# Designing a Minibinder Against a Thymidylate Synthase Fragment

The surface covered here is a sheet edge and face flanked by two helices. It is mostly greasy, with aromatic rings and aliphatic side chains, and acidic groups are scattered around its rim. It belongs to thymidylate synthase from Lentisphaerota, and the sequence used may be only one domain of that protein. The binder is a 90-residue minibinder.

Target sequence: MELKAKTVIARSPDQESAYLDGEIVMMNVENGNYYNFNEVGTRIWELIEKNPLTIEEIAEKIFEEFEVTREVSLEDTIKFSKKIYEWGLIKVQ

Starting binder sequence: SRLIVIEKAAEILKDFIEEFIEEEPEEEDYEEILEELEDALERLEEEVEELKEEEEEPFGARDPVGYIPVKFKNKKIGRKFIKAIRKASQ

Co-folded model of the target and the binder:
Amino acid sequence: MELKAKTVIARSPDQESAYLDGEIVMMNVENGNYYNFNEVGTRIWELIEKNPLTIEEIAEKIFEEFEVTREVSLEDTIKFSKKIYEWGLIKVQ
Amino acid sequence: SRLIVIEKAAEILKDFIEEFIEEEPEEEDYEEILEELEDALERLEEEVEELKEEEEEPFGARDPVGYIPVKFKNKKIGRKFIKAIRKASQ
């Protein structure tokens, strides 16, 4: 699946998470794999807690909150989303 | 940082193992679970050493997500460990 700026993403329902040193540690309940998110990944995960968002909406928030360009924010948000989609942590709507 | 998160996860797992040995000697599959916990601790400690050997870039152009090299066949224990992390962080 190709993820783009207009793609809407949402959390998958089968995750358990915890904060550790201000970053998220996560376990996928279906496969038992553990992951950690850094500061940016943690913030992206928080942004989709209640509502699905488009990747560009997420990237705009990251641009506003971190010292990155708008282009880098979008590119990195797409890359991050592709990875966690492949790991089953998010779904596309 | 990932190094700090993994170090803290290893410390929490170490405490979790000590509690498991003291409090759960009659747990079904006790020996298999203990082996999984000890293997997981070894993997976390190896990851810590690998991360210490890596030169970190001056600022984090790092991937926002990483794989933690821990996996439990017994999913009940996996859920208990993530909850132990949650408890220790609060």
């Amino acid at each position: 699946m190709e993820l783009k700026a207009k793609t809407v993403i949402a959390r998958s329902p089968d995750q358990e998470s915890a904060y550790l040193d201000g970053e998220i540690v996560m376990m996928n309940v279906e496969n038992g794999n553990y992951y950690n998110f850094n500061e940016v990944g943690t913030r992206i995960w928080e942004l989709i807690e209640k509502n699905p968002l488009t990747i560009e909406e997420i990237a705009e928030k990251i641009f506003e909150e971190f010292e990155v360009t708008r282009e880098v924010s979008l590119e990195d948000t797409i890359k991050f989303s592709k990875k966690i989609y492949e790991w089953g942590l998010i779904k596309v709507q | 940082s990932r190094l700090i998160v993994i170090e803290k996860a290893a410390e929490i797992l170490k405490d979790f193992i000590e509690e498991f040995i003291e409090e759960e000697p009659e747990e079904e599959d006790y020996e298999e679970i203990l082996e999984e916990l000890e293997d997981a601790l070894e993997r976390l400690e190896e990851e810590v050493e690998e991360l210490k050997e890596e030169e970190e870039e001056p600022f984090g152009a790092r991937d926002p997500v990483g794989y933690i090299p821990v996996k439990f066949k017994n999913k009940k224990i996996g859920r208990k460990f993530i909850k132990a992390i949650r408890k220790a962080s609060q």

Three parts of the binder met this surface. Helix 1 lay over the target's L20 and D21, with I4, V5, K8 and I12 facing them. A short strand and its neighbouring loops, residues 63 to 72, ran beside the target's Y34 to N38, sharing backbone hydrogen bonds and placing V65 among F37, F80, K83 and W87. Helix 3 set F81, I82 and I85 against Y34, V25, A18 and L20, while R86 formed a salt bridge with E16.

Replacements were tried one mutant at a time, each on the best design so far, called the incumbent. All structures were modelled, and every shift in binding is a computed prediction, not a laboratory measurement.

## Mutant 1: G60P/A61M

Both replacements fell in the binder's loop before the short strand. In the starting design neither G60 nor A61 had a lasting contact with the target.

The double mutant was predicted to bind more strongly and became the incumbent. P60 made a backbone hydrogen bond to the target's N38 and touched E39, while M61 lay against V40, I62, S73, D76 and T77. The backbone of D63 also gained a hydrogen bond to N38. A long, nonpolar methionine probably suited this partly greasy patch better than alanine's short methyl group, but the pair was not separated, so neither replacement can claim the gain.

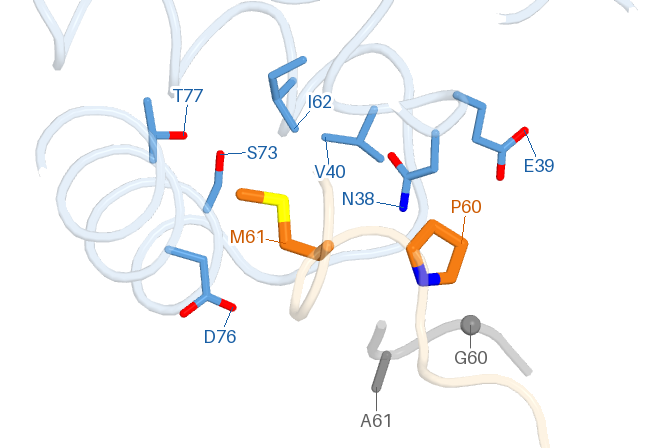
G60P/A61M, with the old side chains in gray, the new ones in orange and the target's residues, including N38, V40, I62 and D76, in blue. Each close-up shows one of several predicted models, with close polar atoms joined by dashes; the description keeps to bonds found in a majority of the models.

## Mutant 2: I4H/R62Y

I4, on helix 1, rested against the target's D21. R62, in the loop before the strand, came only marginally near D76.

Predicted binding was far weaker, and the incumbent stayed. H4 formed a hydrogen bond with D21, and Y62 settled against D76, yet K8 lost its salt bridge with D21 and I12 lost L20. The lost charge pairing may have cost more than the new polar contact returned. Which replacement was responsible remained open.

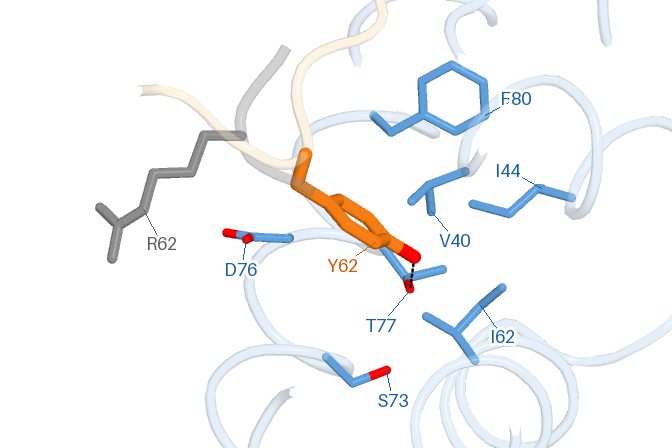
R62Y beside the target's D76, T77 and F80.

## Mutant 3: P60K/P64M

P60 held its backbone hydrogen bond to N38 and touched E39. P64, just before the strand, shared a backbone-to-backbone hydrogen bond with N38 and lay against F80.

The score barely moved, so the incumbent was kept. K60 had no lasting contact with the target. M64 preserved the backbone bond and reached N38, V40, D76 and F80. A gain at one position may have been offset by a loss at the other, a question that only a single replacement could address.

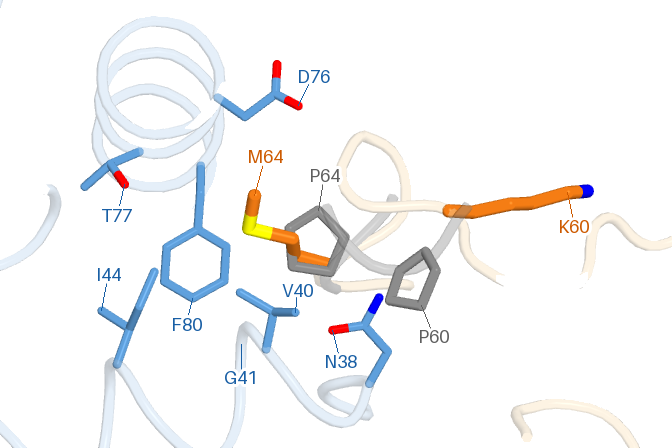
P60K/P64M near the target's N38, V40, D76 and F80.

## Mutant 4: D63G

D63 sat in the same loop, where its backbone was hydrogen-bonded to the target's N38.

This single replacement came out behind the incumbent in the prediction and was dropped. G63 hardly met N38, and its backbone bond was gone. Nearby, P60 lost E39, and M61 lost I62 and S73. Glycine is the most flexible residue, so the loop may have held its bonding shape less well.

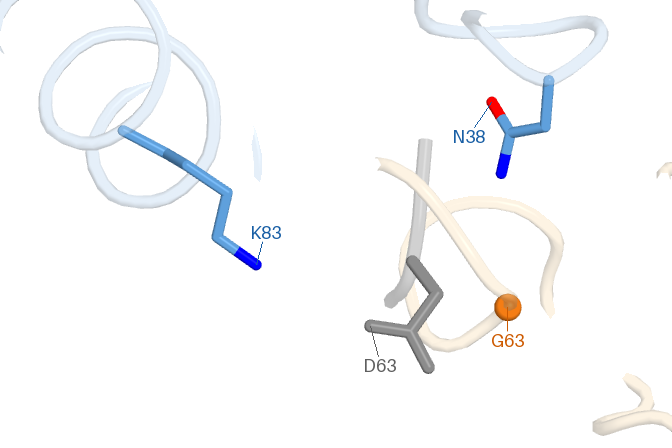
D63G beside the target's N38 and K83.

## Mutant 5: P64M

Here the replacement at 64 was made alone. The incumbent's P64 had its backbone bond to N38 and a contact with F80.

The modelled interaction grew stronger, and P64M was carried forward. M64 kept the bond to N38 and touched V40, G41, D76 and F80, although P60 lost E39 and M61 lost T77. The long nonpolar side chain probably covered more of the greasy surface around V40 and F80. Set beside mutant 3, this result also suggests that P60K had cancelled the benefit of M64.

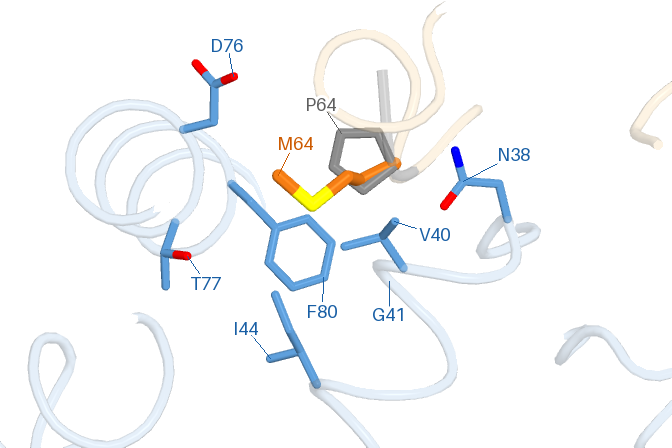
P64M among the target's N38, V40, G41, D76 and F80.

## Mutant 6: K8R/I85N

K8, on helix 1, lay over L20 and formed a salt bridge with D21. I85, on helix 3, was in contact with A18 and L20.

The double mutant was much inferior by the score, and the incumbent held. R8 had little contact with D21 despite keeping the positive charge, and N85 kept L20 but lost A18. A polar amide is a poor match for a nonpolar neighbourhood, which may explain part of the drop. The two replacements were never tested apart.

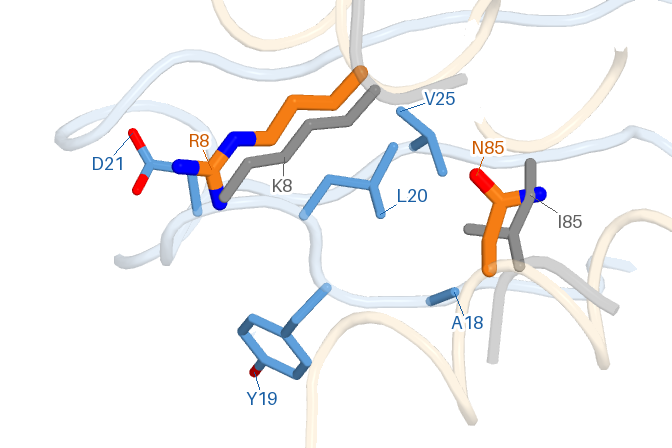
K8R/I85N near the target's A18, L20 and D21.

## Mutant 7: F81E

F81, on helix 3, had one partner on the target, the aromatic ring of Y34.

Replacing it with glutamate was predicted to weaken binding greatly, so F81 was retained. E81 had only a marginal contact with Y34, and nothing else at the interface was recorded as changing. The likely reason is simple: a negatively charged side chain cannot replace the nonpolar, aromatic surface that phenylalanine offered to Y34.

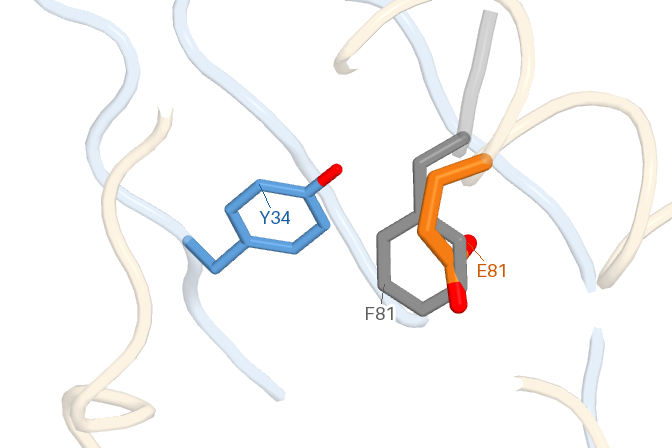
F81E facing the target's Y34.

## Mutant 8: V65L/F81L

V65, in the binder's short strand, was surrounded by F37, F80, K83, I84 and W87. F81 again faced Y34.

By the prediction this mutant fell far behind, and the incumbent was unchanged. L65 kept all five of V65's partners, whereas L81 scarcely met Y34. M64 gained N38, and I12 lost L20. Leucine is greasy but lacks an aromatic ring, so the weakened contact at Y34 may have mattered. Even so, a poor fit of L65 cannot be excluded.

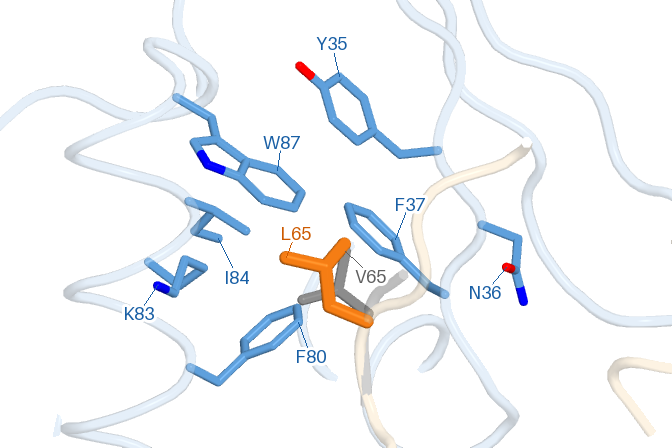
V65L among the target's F37, F80, K83, I84 and W87.

## Mutant 9: V65P/F72L

V65 was replaced again, this time together with F72, a loop residue that also rested against Y34.

The modelled interaction became much weaker, and neither replacement was adopted. P65 touched the same five residues as V65, and L72 stayed on Y34. The only other changes were a new contact between M64 and N38 and the loss of M27 by R79. These contacts do not account for so large a drop. Proline's rigid backbone may have strained the strand, but that is a tentative reading.

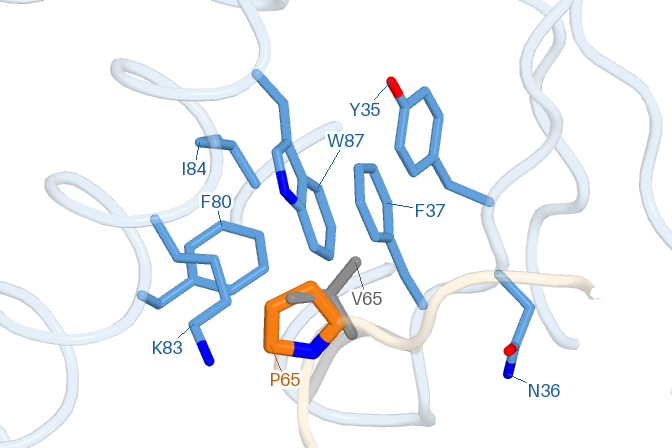
V65P beside the target's F37, F80 and W87.

## Mutant 10: I82Q

I82 occupied a central place on helix 3, touching E16, S17, V25, M27 and Y34.

Glutamine left predicted binding weaker, and I82 was kept. Q82 gained side-chain hydrogen bonds to the backbones of E16 and V25 and still touched E16, M27 and Y34. It no longer rested against S17 or V25, and I85 lost A18. The new hydrogen bonds evidently did not pay for the change, perhaps because a polar amide was being buried where a nonpolar side chain had been.

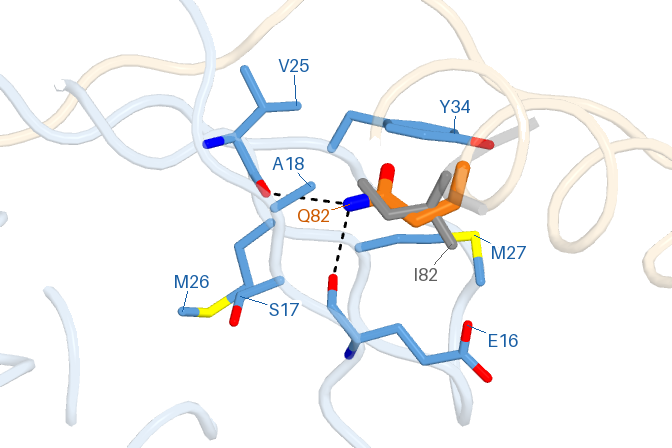
I82Q among the target's E16, S17, V25, M27 and Y34.

## Mutant 11: F72Y/I82Y

F72 lay against Y34, and I82 had the broad set of contacts just described.

This mutant was far inferior by the score, and the incumbent remained in place. Y72 stayed on Y34. Y82 touched all of I82's partners plus M26, and its side chain made hydrogen bonds to the backbones of E16, S17, A18 and V25. Elsewhere, K8 lost L20, V65 lost I84 and I85 lost A18. Tyrosine's greater bulk may have disturbed its surroundings, but the contact list alone does not explain the size of the loss.

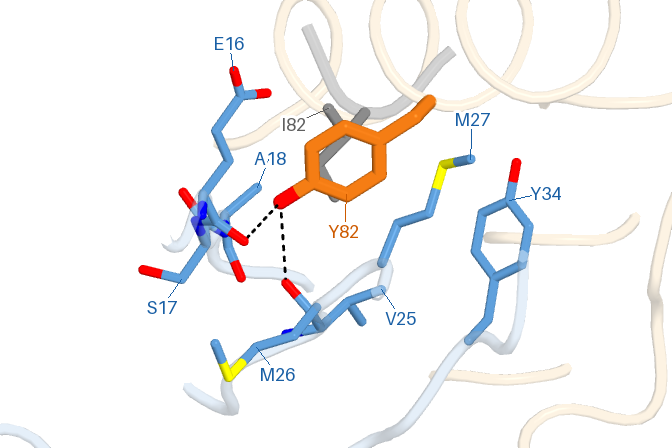
I82Y near the target's E16, A18, V25, M26 and Y34.

## Mutant 12: A9F/I68L

A9, on helix 1, only grazed L20. I68, in the loop after the strand, touched V25, Y34, Y35 and N36 and shared a backbone-to-backbone hydrogen bond with Y34.

The mutant came out behind in the prediction and was not carried forward. F9 reached L20, V25 and Y34, L68 reproduced every contact of I68, and I85 lost L20. The larger ring at position 9 may have crowded that region, though the data cannot separate its effect from that of L68.

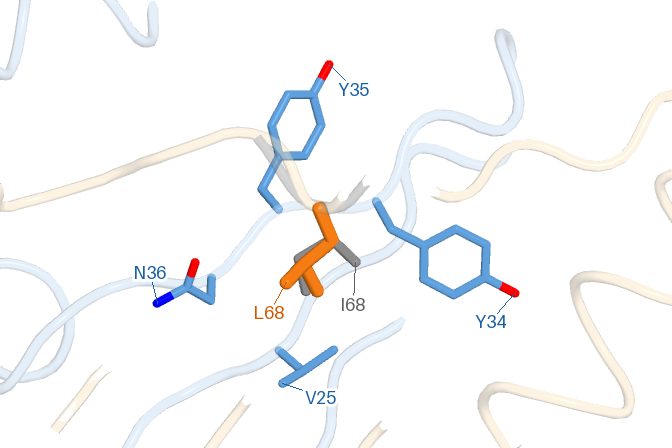
I68L beside the target's V25, Y34, Y35 and N36.

## Mutant 13: I68F/G78L

I68 was replaced a second time, along with G78 on helix 3, whose backbone was hydrogen-bonded to Y34.

Predicted binding was weaker, and the incumbent survived. F68 retained all of I68's contacts. L78 kept the backbone bond and added M27, V29 and G32, while K75 lost a hydrogen bond to the backbone of E30 and R79 lost M27. More greasy contact did not bring stronger predicted binding here, and the contacts offer no clear reason.

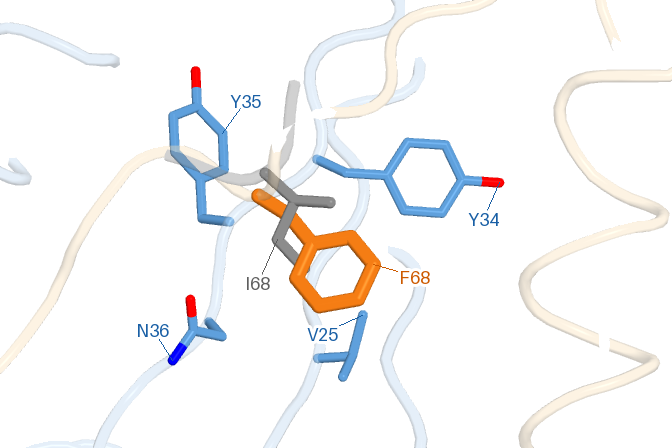
I68F among the target's V25, Y34, Y35 and N36.

## Mutant 14: R62Y/F81Y

In the incumbent, R62 now formed a salt bridge with the target's D76 but also sat near the like-charged K79. F81 faced Y34.

The score was essentially level, so the incumbent stayed. Y62 barely met N38, and Y81 remained against Y34. Tyrosine keeps an aromatic ring at position 81, which may be why this mutant escaped the heavy loss seen with glutamate. At 62, the salt bridge may have been worth little so close to K79.

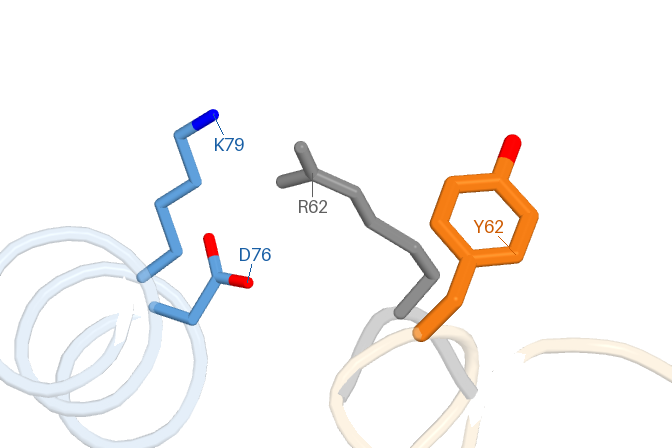
R62Y near the target's D76 and K79.

## Mutant 15: I4Q/I82L

I4 rested against D21, and I82 touched E16, S17, V25, M27 and Y34.

The pair was predicted to weaken binding, and both isoleucines were retained. Q4 had little hold on D21. L82 kept E16, S17 and Y34 but lost V25 and M27. I85 also lost A18, and R86 lost its salt bridge with E16. The reduced nonpolar contact at 82 is a plausible cause, though not an isolated one.

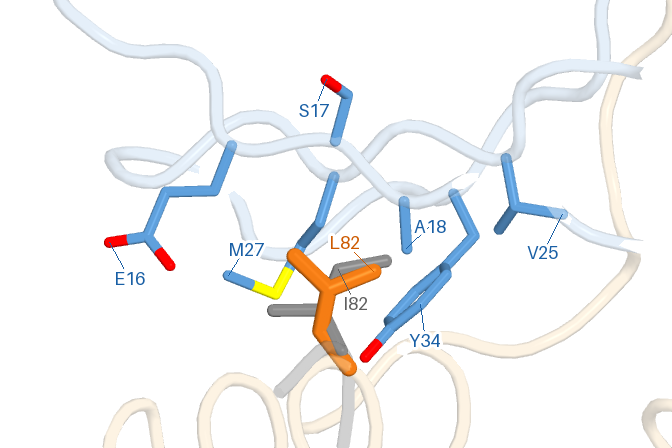
I82L beside the target's E16, V25, M27 and Y34.

## Mutant 16: Y67M/K75P

Y67, in the short strand, touched N33 and Y35. K75, at helix 3, made a side-chain hydrogen bond to the backbone of E30.

This mutant was superior by the score and became the new incumbent. M67 kept Y35 and exchanged N33 for W87, while P75 had no lasting contact with the target. R79 moved from M27 to V29. Methionine's flexible, nonpolar side chain probably suited the ring of W87. The hydrogen bond from K75 seems to have been dispensable, but the two effects were not separated.

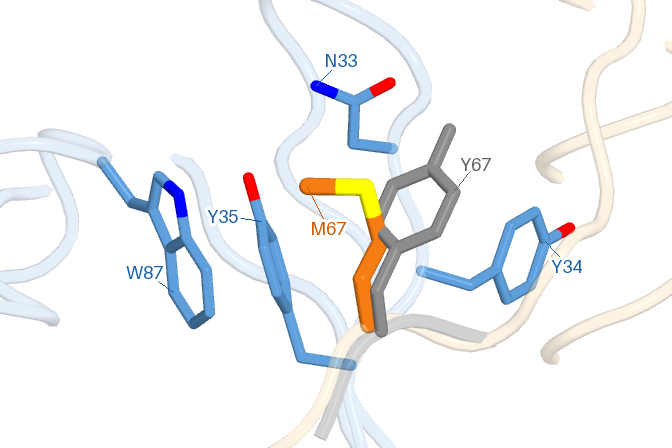
Y67M near the target's N33, Y35 and W87.

## Mutant 17: R79K

R79, on helix 3, rested against the target's V29.

Lysine left predicted binding about where it was, and the incumbent was not replaced. K79 kept the contact with V29. Both side chains are long and positively charged, so a near-neutral result is unsurprising.

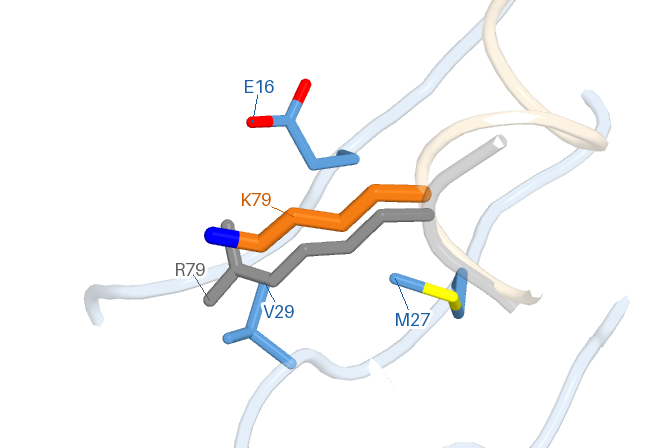
R79K beside the target's M27 and V29.

## The best design and what this target wants

The best design was the incumbent from mutant 16, which carried G60P, A61M, P64M, Y67M and K75P. Its modelled interface was confident, and its predicted binding was far stronger than that of the starting design.

Final binder sequence: SRLIVIEKAAEILKDFIEEFIEEEPEEEDYEEILEELEDALERLEEEVEELKEEEEEPFPMRDMVGMIPVKFKNPKIGRKFIKAIRKASQ

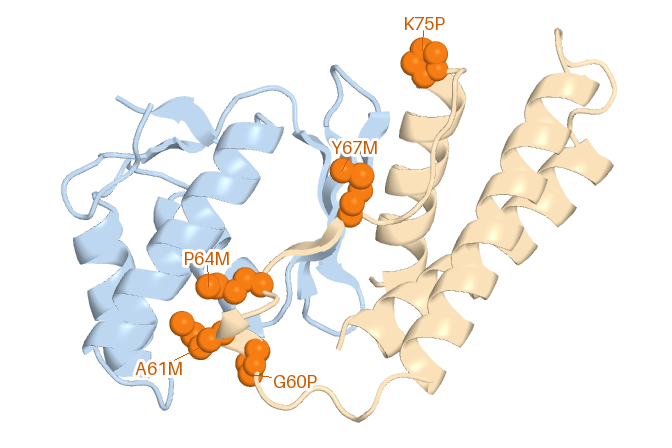
The whole complex, with the target in pale blue, the binder in pale orange and the side chains that differ from the start as orange spheres.

The predictions favor long, nonpolar side chains where the binder's loop and strand meet the target's helices. The clearest case is M64, which improved the score alone by reaching V40 and F80. M61 and M67 fit the same pattern, but each arrived with a partner. Proline at 60 appears preferable to lysine, and D63 should stay, since glycine there cost a backbone bond to N38.

On helix 3, position 81 needs an aromatic ring against Y34: glutamate was very costly alone, and tyrosine seemed tolerable in a pair. Position 82 favors isoleucine. Glutamine was worse alone, and tyrosine and leucine did no better in pairs. Asparagine at 85 is also best avoided, though it was tested only alongside K8R.

V65 and I68 are best left alone, with the caution that their replacements always came in pairs. On helix 1, K8 should keep its salt bridge with D21, which faded in two mutants that scored far worse. At 79, arginine and lysine look interchangeable.

The broader lesson is that added contacts or hydrogen bonds did not guarantee a better score. The predictions favor nonpolar side chains that fit the greasy centre, charges paired at the rim, and a loop that keeps its backbone bonds.